The target is a MoaD/ThiS family protein.

Target sequence: MAIKIKALQPLSEKIGGNKLEMDWSGGTLGDLLSSLIKKNGPELEKELTGEDGSFAYLVSINGKVKRDISAPIQDGDEIFFFTPLGGG

Starting nanobody, numbered sequentially rather than by an antibody scheme: QVQLQESGGGLVQSGGSLRLSCAASRNTDDINSFGWYRQAPGNQRELVASIVMDVIKRYVDSVKGRFTISRDIAENTVYLQMNSLNPEDTAVYYCKGIDVGLYENTHYWGKGTQVTVSS

Folding the sequences together gives this model.
């Protein structure tokens, strides 16, 4: 049971690549973020937080933007982290 | 649009505890970040604690170990548990929410709740 994670620089440098496979036993988008931070440490936590205290990224699951922390992540899902276009 | 309303403030003696609540007017699963800010008379409003995506928590140094931010998504409520209060914690406490959009972020503020810590 696995998921695919895609990211661009600088985030890709903090999680170990721009395309990753990760074992997944079920959970939400929030659980994914917790697992990534636990694996990669405080530099990832810093990267994920904007200067205004916001979450620094948008997330798509299988090509659809998901903003809900409780969004389910299932076996075979592709997760893409990207930056907001206008920045706020 | 969301409206935020703080509650739980009041008068407490030094060493005491309070729990602040920030209730949202609707479901907030799509609001990625919340924070508690405070402003004492004569000072600028300062960040006290923040919670991002329900997993990343940050605190200003003066409250670390004493304050805990948490979020109950089902209740649409953010909390600030304040322990070991001292007079320097006296301030109006404000809840802030940030919704990250494709083009711009939207910021929401509550009206504030007074916390007064007597010696």
């Amino acid at each position: 049971m696995a998921i695919k994670i895609k990211a661009l620089q600088p985030l890709s440098e903090k999680i170990g690549g721009n395309k990753l496979e990760m074992d997944w036993s079920g959970g939400t988008l929030g659980d994914l973020l917790s697992s990534l931070i636990k694996k990669n440490g405080p530099e990832l936590e810093k990267e994920l937080t904007g200067e205004d205290g916001s979450f620094a990224y948008l997330v798509s699951i299988n090509g659809k933007v998901k903003r809900d922390i409780s969004a389910p992540i299932q076996d075979g899902d592709e997760i893409f982290f990207f930056t907001p276009l206008g920045g706020g | 649009q969301v409206q935020l309303q703080e509650s739980g403030g009041g008068l407490v003696q030094s060493g005491g505890s309070l729990r602040l609540s920030c209730a949202a007017s609707r479901n907030t699963d799509d609001i990625n970040s919340f924070g508690w800010y405070r402003q004492a008379p004569g000072n600028q409003r300062e960040l006290v604690a923040s919670i991002v995506m329900d997993v990343i928590k940050r605190y200003v140094d003066s409250v670390k170990g004493r304050f805990t931010i948490s979020r109950d998504i089902a209740e649409n409520t953010v909390y600030l548990q304040m322990n070991s209060l001292n007079p320097e914690d006296t301030a109006v406490y404000y809840c802030k929410g940030i919704d990250v959009g494709l083009y711009e972020n939207t910021h929401y503020w509550g009206k504030g709740t007074q916390v007064t810590v007597s010696s």

All structures and binding outcomes here are computed, not measured.

## Round 1: V100T

The V100T variant is predicted to bind better than the starting nanobody and becomes the reference. In CDR3, Val100 rests against target Leu58. Threonine keeps that contact and adds hydrogen bonds to the backbone of target Phe55 and, through its own backbone, to target Arg67. The gain probably comes from supplying a hydroxyl while preserving valine's branched shape.

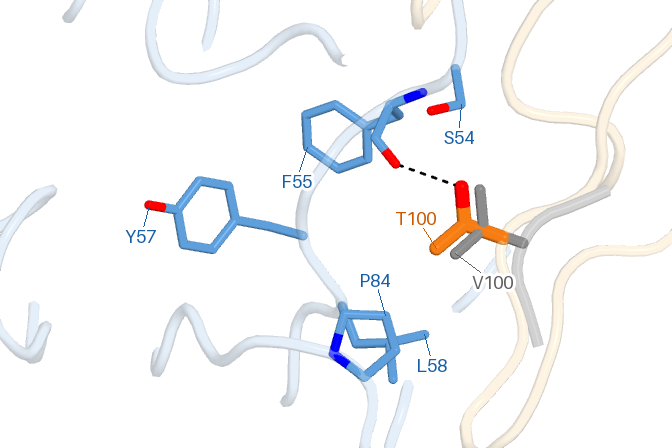
V100T with the old side chain in gray, the new in orange, and target residues including Phe55 and Leu58 in blue. In every panel, a dashed line is a polar contact in that particular model; the text goes by what most predictions agree on, which may be fewer bonds.

## Round 2: T100Q

Compared with the reference, T100Q has equivalent predicted binding, so threonine stays. Glutamine retains threonine's contacts and also hydrogen-bonds to the backbone of target Tyr57. Meanwhile, binder Asp29 loses its bonds to the backbone of target Ile69 and Ser70, and the longer reach brings no net benefit.

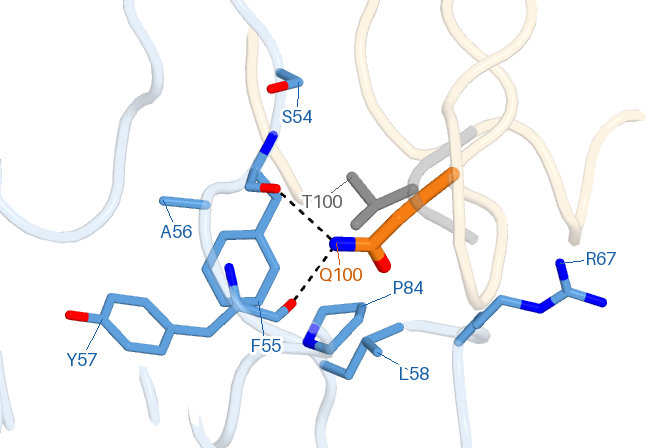
T100Q beside target Phe55, Tyr57, Leu58 and Arg67.

## Round 3: D29S

In predicted binding, D29S is probably indistinguishable from the reference and is not kept. Asp29, in CDR1, lies against the like-charged target Asp68 and hydrogen-bonds to target Ile69 and Ser70. Serine bonds to Asp68 and keeps the backbone pairing with Ile69 but gives up the other bonds, perhaps an even trade.

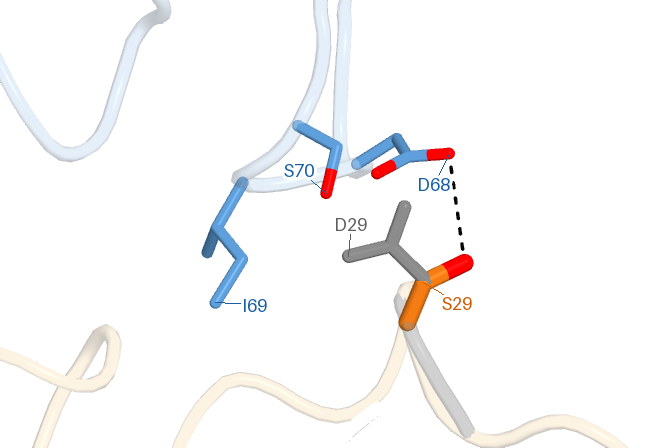
D29S with target Asp68, Ile69 and Ser70.

## Round 4: Y103R

Y103R leaves the modelled complex about as stable as before, and the reference stands. Tyr103, in CDR3, leans on target Leu85, whereas arginine only grazes it. Close aromatic packing therefore appears dispensable here.

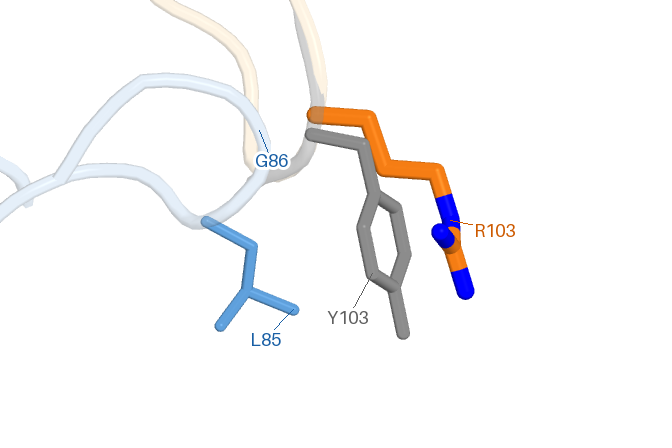
Y103R near target Leu85 and Gly86.

## Round 5: D29E

The predicted affinity with D29E matches that of the reference, which keeps Asp29. Glutamate remains against the negative target Asp68 and still bonds to target Ser70, but loses the bonds to the target backbone. This CDR1 position seems to accommodate either length of acid.

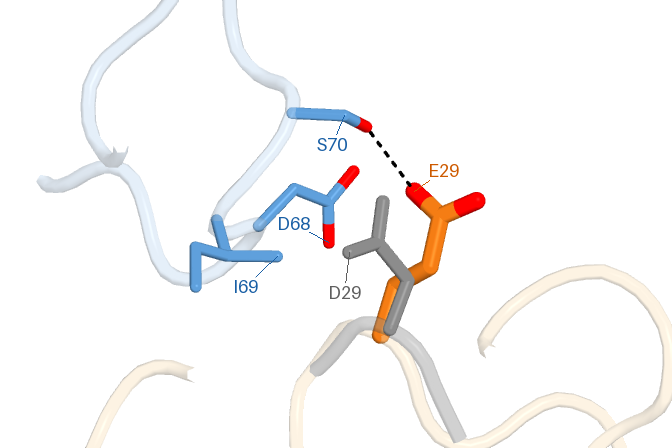
D29E alongside target Asp68, Ile69 and Ser70.

## Round 6: D29A

With D29A in place, computed binding is about the same as for the reference, which is retained. Alanine removes both aspartate's hydrogen bonds and its charge, and only brushes target Arg67, Asp68 and Ile69. Either those bonds contribute little, or relief from repulsion compensates for them.

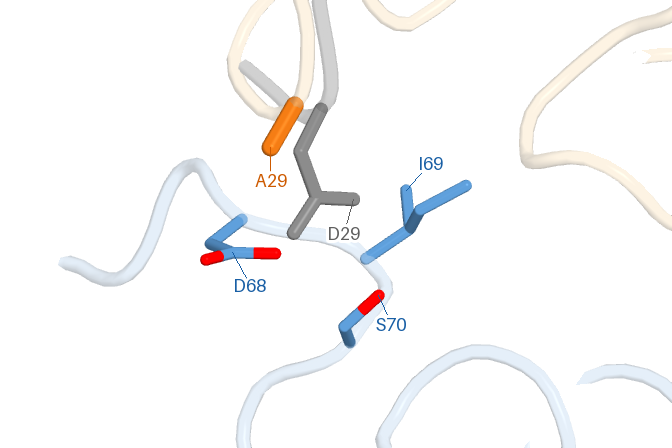
D29A next to target Asp68, Ile69 and Ser70.

## Round 7: G101S

The G101S variant is predicted to bind worse and is dropped. Gly101, in CDR3, makes glancing contact with target Leu58, Arg67 and Pro84, while serine stays near only Arg67. These faint contacts hardly explain the decline. The loop may need glycine's small size or backbone freedom.

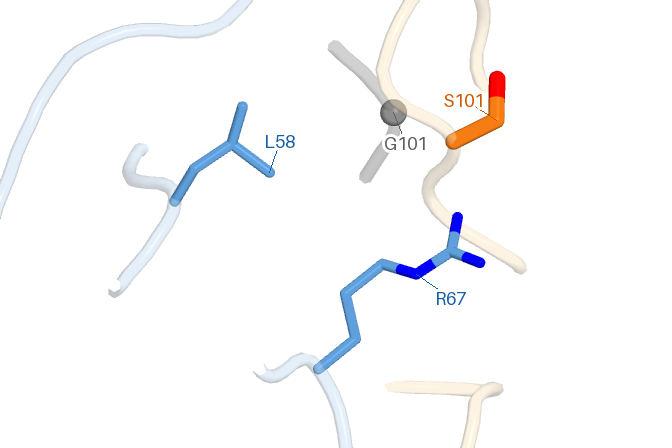
G101S with target Leu58 and Arg67.

## Round 8: Y103G

Against the reference, the computed binding of Y103G is worse, so tyrosine stays. Glycine gives up the packing against target Leu85, and binder Asp29 loses hydrogen bonds. Because arginine is tolerated with similarly little contact, a likelier cause is that glycine makes this part of CDR3 too flexible.

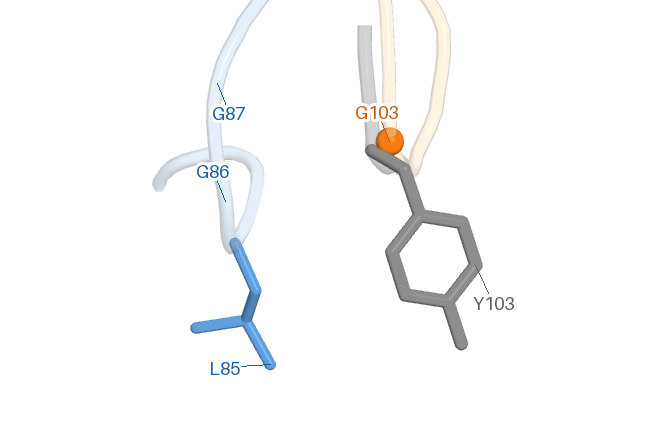
Y103G near target Leu85, Gly86 and Gly87.

## Round 9: I98L

I98L probably binds more loosely than the reference, according to the prediction, and is discarded. Both side chains at this CDR3 position sit against target Asp52 and Ser54, though binder Arg58 loses its hydrogen bond to target Thr49. The local contacts offer no explanation, but isoleucine's branching close to the backbone may help shape the loop.

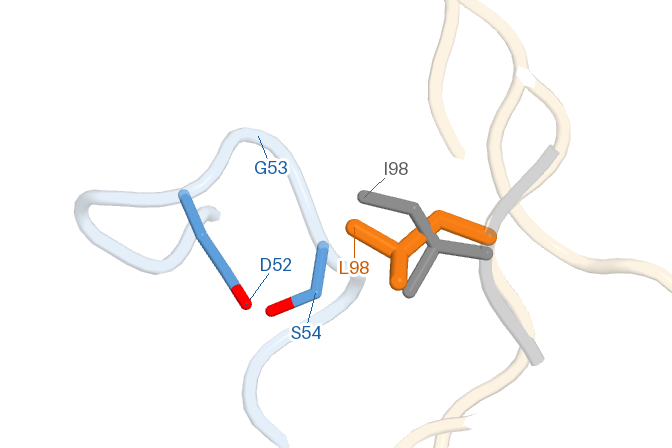
I98L beside target Asp52, Gly53 and Ser54.

## Round 10: M53R

Owing to M53R, the modelled complex weakens greatly, and the mutation is rejected. Met53, in CDR2, nestles among target Leu29, Leu33, Phe55 and Ile69, whereas arginine retains only Ile69. A flexible nonpolar side chain suits this hydrophobic cluster, which probably cannot compensate for burying a charge.

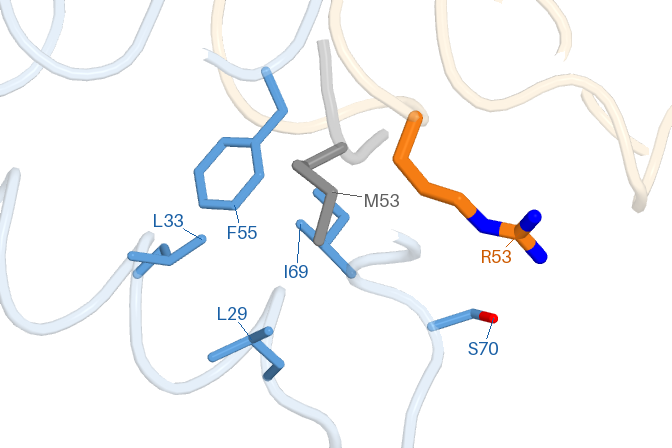
M53R with target Leu29, Leu33, Phe55 and Ile69.

## Round 11: N32L

The expected affinity with N32L trails that of the reference, which is unchanged. Asn32, in CDR1, lies against target Phe55. Leucine keeps this contact and adds target Ile69, while binder Asp29 loses bonds to the target backbone. Extra nonpolar contact does not help, suggesting that the site prefers a polar group.

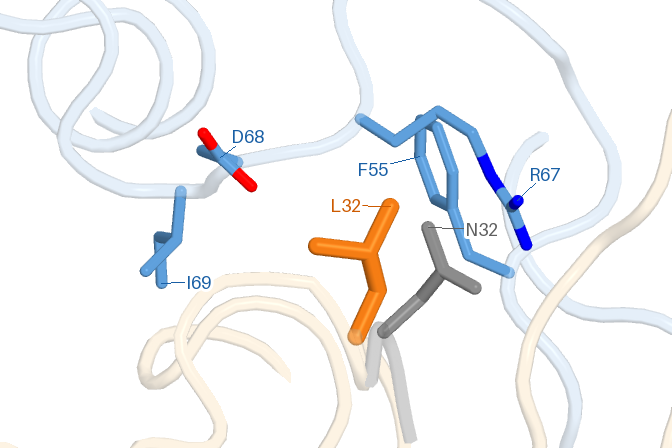
N32L alongside target Phe55, Arg67 and Ile69.

## Round 12: N105G

With N105G in place, predicted binding is far weaker than for the reference, so asparagine is retained. Asn105, in CDR3, only skims target Asp52 and Ser54, and glycine has no consistent contact. Binder Asp29 also loses hydrogen bonds, but such losses are tolerated in earlier rounds. The contacts do not account for so large a drop, which may reflect a destabilized loop.

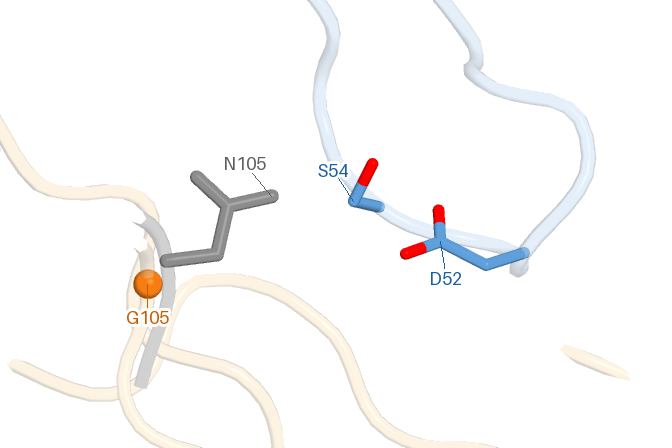
N105G with target Asp52 and Ser54.

## Round 13: S33W

The S33W variant is predicted to bind far worse and is set aside. Ser33, in CDR1, hydrogen-bonds to the backbone of target Gly53 and touches target Ser54. The variant cannot be placed reliably on the target, so its contacts are unknown. Tryptophan is plausibly too bulky for such a close approach.

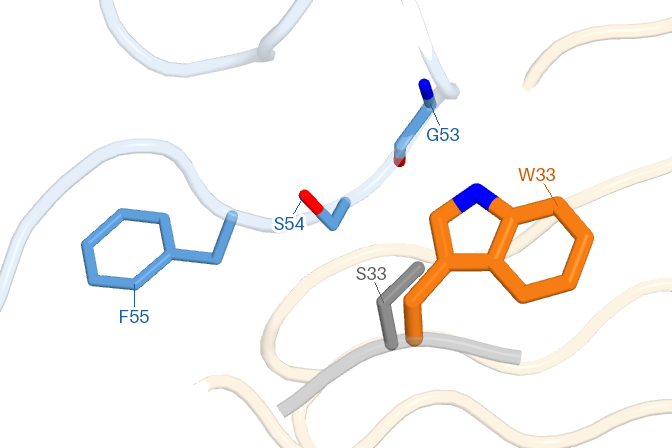
S33W with target Gly53, Ser54 and Phe55.

## Round 14: V52T

Compared with the reference, V52T has better predicted binding and is carried forward with V100T. Val52, in CDR2, contacts target Thr49, Ser54 and Phe55. Threonine keeps Thr49 and Phe55 and adds a hydrogen bond to the backbone of target Gly53. In the binder framework, Leu47 now meets target Asp52, while Tyr37 loses its bond to that residue's backbone. As in round 1, a hydroxyl appears to satisfy the target backbone without adding bulk.

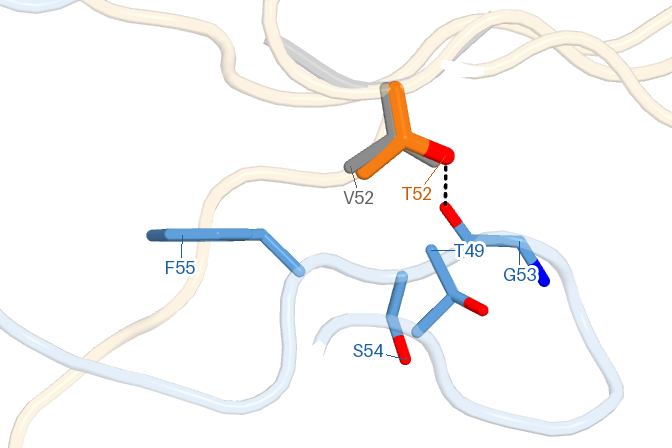
V52T beside target Thr49, Gly53, Ser54 and Phe55.

## Round 15: L102I

L102I is probably indistinguishable from the new reference in computed binding and is not adopted. Both isomers at this CDR3 position contact target Leu58 and Leu85 and pair backbone to backbone with Leu85. Isoleucine loses the backbone bond to target Gly86, apparently at little cost.

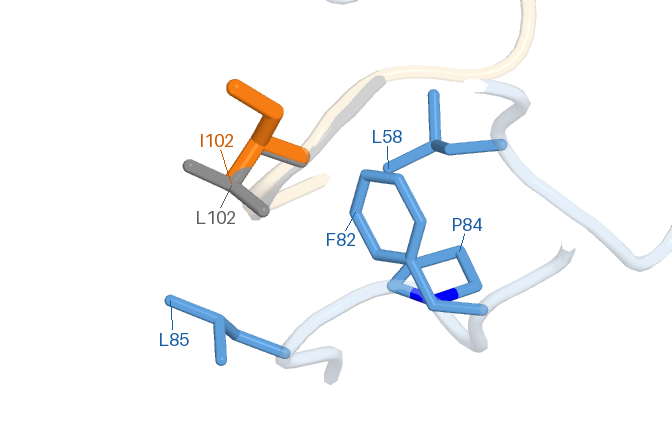
L102I with target Leu58, Phe82, Pro84 and Leu85.

## Round 16: R58W

After R58W, the complex is predicted to hold about as well as before, and arginine stays. Arg58, in CDR2, hydrogen-bonds to target Thr49 and the backbone of target Gly50, whereas tryptophan makes no persistent contact. Those bonds seem to add little, perhaps because water can replace them.

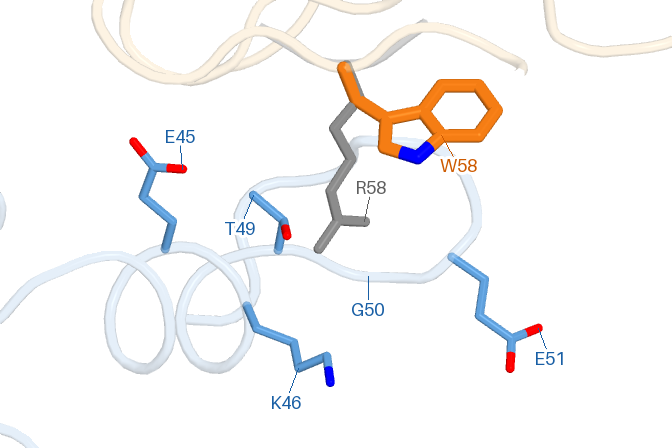
R58W near target Glu45, Thr49 and Gly50.

## Round 17: S50R

The computed affinity with S50R falls far below that of the reference, and the mutation is dropped. Ser50, in CDR2, lightly touches target Gly53. Arginine presses against Gly53 and bonds to the backbone of target Glu51, while binder Asp29 loses contacts with target Ile69 and Ser70. Bulk and charge in a space suited to serine may disturb how the binder sits.

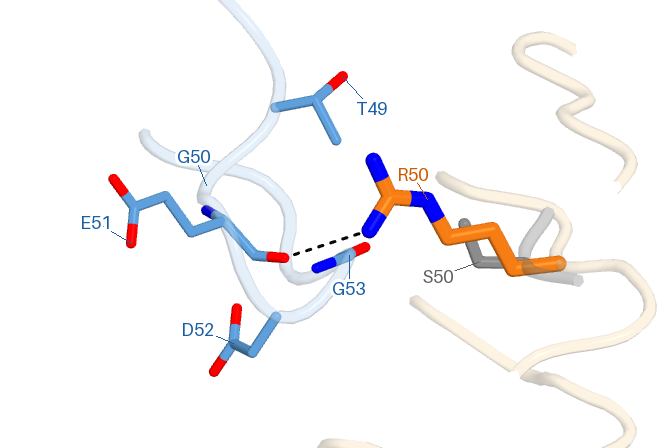
S50R alongside target Glu51, Asp52 and Gly53.

## Round 18: I31Y

With I31Y in place, modelled binding is much weaker than for the reference, which keeps isoleucine. Ile31, in CDR1, scarcely reaches target Ile69. Tyrosine contacts target Leu58, Val59, Lys66 and Arg67 and bonds to the backbone of Val59 and Lys66, while binder Asp29 loses its hold on target Ile69. Accommodating the ring may displace CDR1, costing more than the new contacts return.

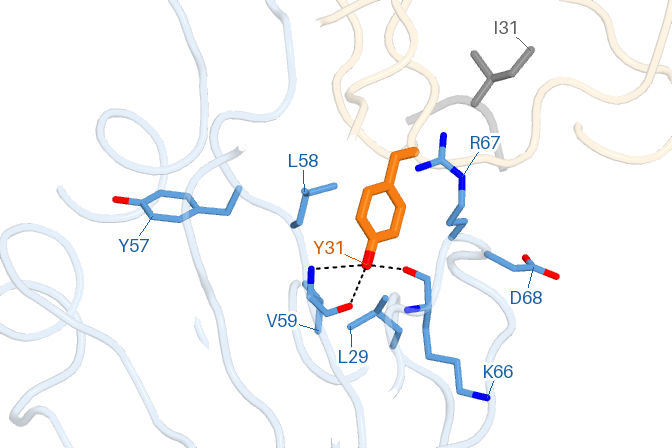
I31Y with target Leu58, Val59, Lys66 and Arg67.

## Round 19: N32Q

The N32Q variant is predicted to bind better and becomes the reference. Glutamine preserves asparagine's packing against target Phe55 and adds a hydrogen bond to the backbone of target Arg67, although binder Asp30 now lies near the like-charged target Asp68. The extra methylene probably lets the amide reach a partner that asparagine misses and leucine's side chain cannot bond to.

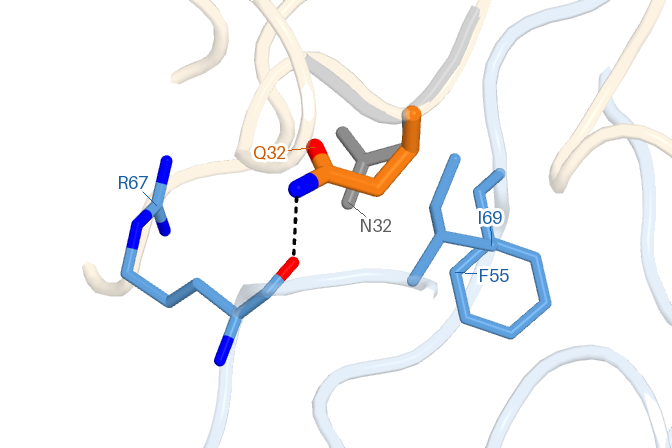
N32Q beside target Phe55, Arg67 and Ile69.

## What the predictions favor

The best design is N32Q/V52T/V100T, which has a confidently modelled interface and is predicted to bind far better than the starting nanobody.

Final sequence: QVQLQESGGGLVQSGGSLRLSCAASRNTDDIQSFGWYRQAPGNQRELVASITMDVIKRYVDSVKGRFTISRDIAENTVYLQMNSLNPEDTAVYYCKGIDTGLYENTHYWGKGTQVTVSS

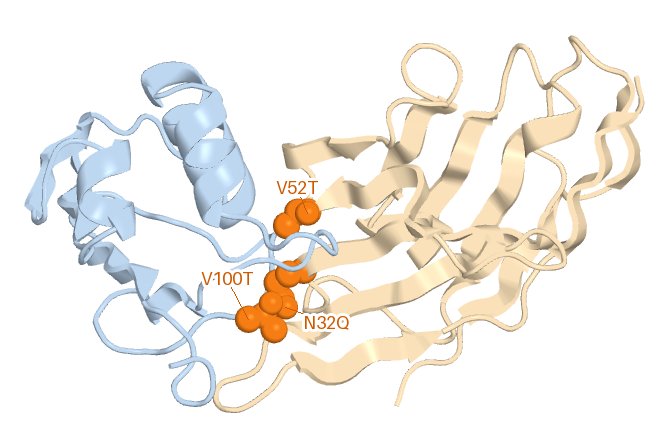
The final complex, with the target in pale blue, the binder in pale orange and the N32Q/V52T/V100T side chains as orange spheres.

The predictions favor modest changes that keep the main packing contacts and add a hydrogen bond to the target backbone. Binder Gln32, Thr52 and Thr100 do this with target Arg67, Gly53 and Phe55, respectively. Position 32 does best with a long amide and position 52 with threonine, while position 100 accepts threonine or glutamine.

Alongside these bonds, the models favor nonpolar Met53 in the binder against target Leu29, Leu33, Phe55 and Ile69, and small side chains at binder positions 33 and 50. In CDR3, they favor keeping Ile98, Gly101 and Asn105, with leucine or isoleucine at 102 and tyrosine or arginine at 103. Binder Asp99 forms a salt bridge with target Arg67, and binder Ile56 lies against target Ile37 and Leu48, but neither is tested by mutation. Binder positions 29 and 58 tolerate the replacements tried, despite their hydrogen bonds.

The changes to avoid in the binder are a charge at 53, large residues at 31, 33 or 50, leucine at 32, and glycine at 103 or 105. Additional contacts alone do not ensure better predicted binding, and residues that hardly meet the target can still be worth preserving.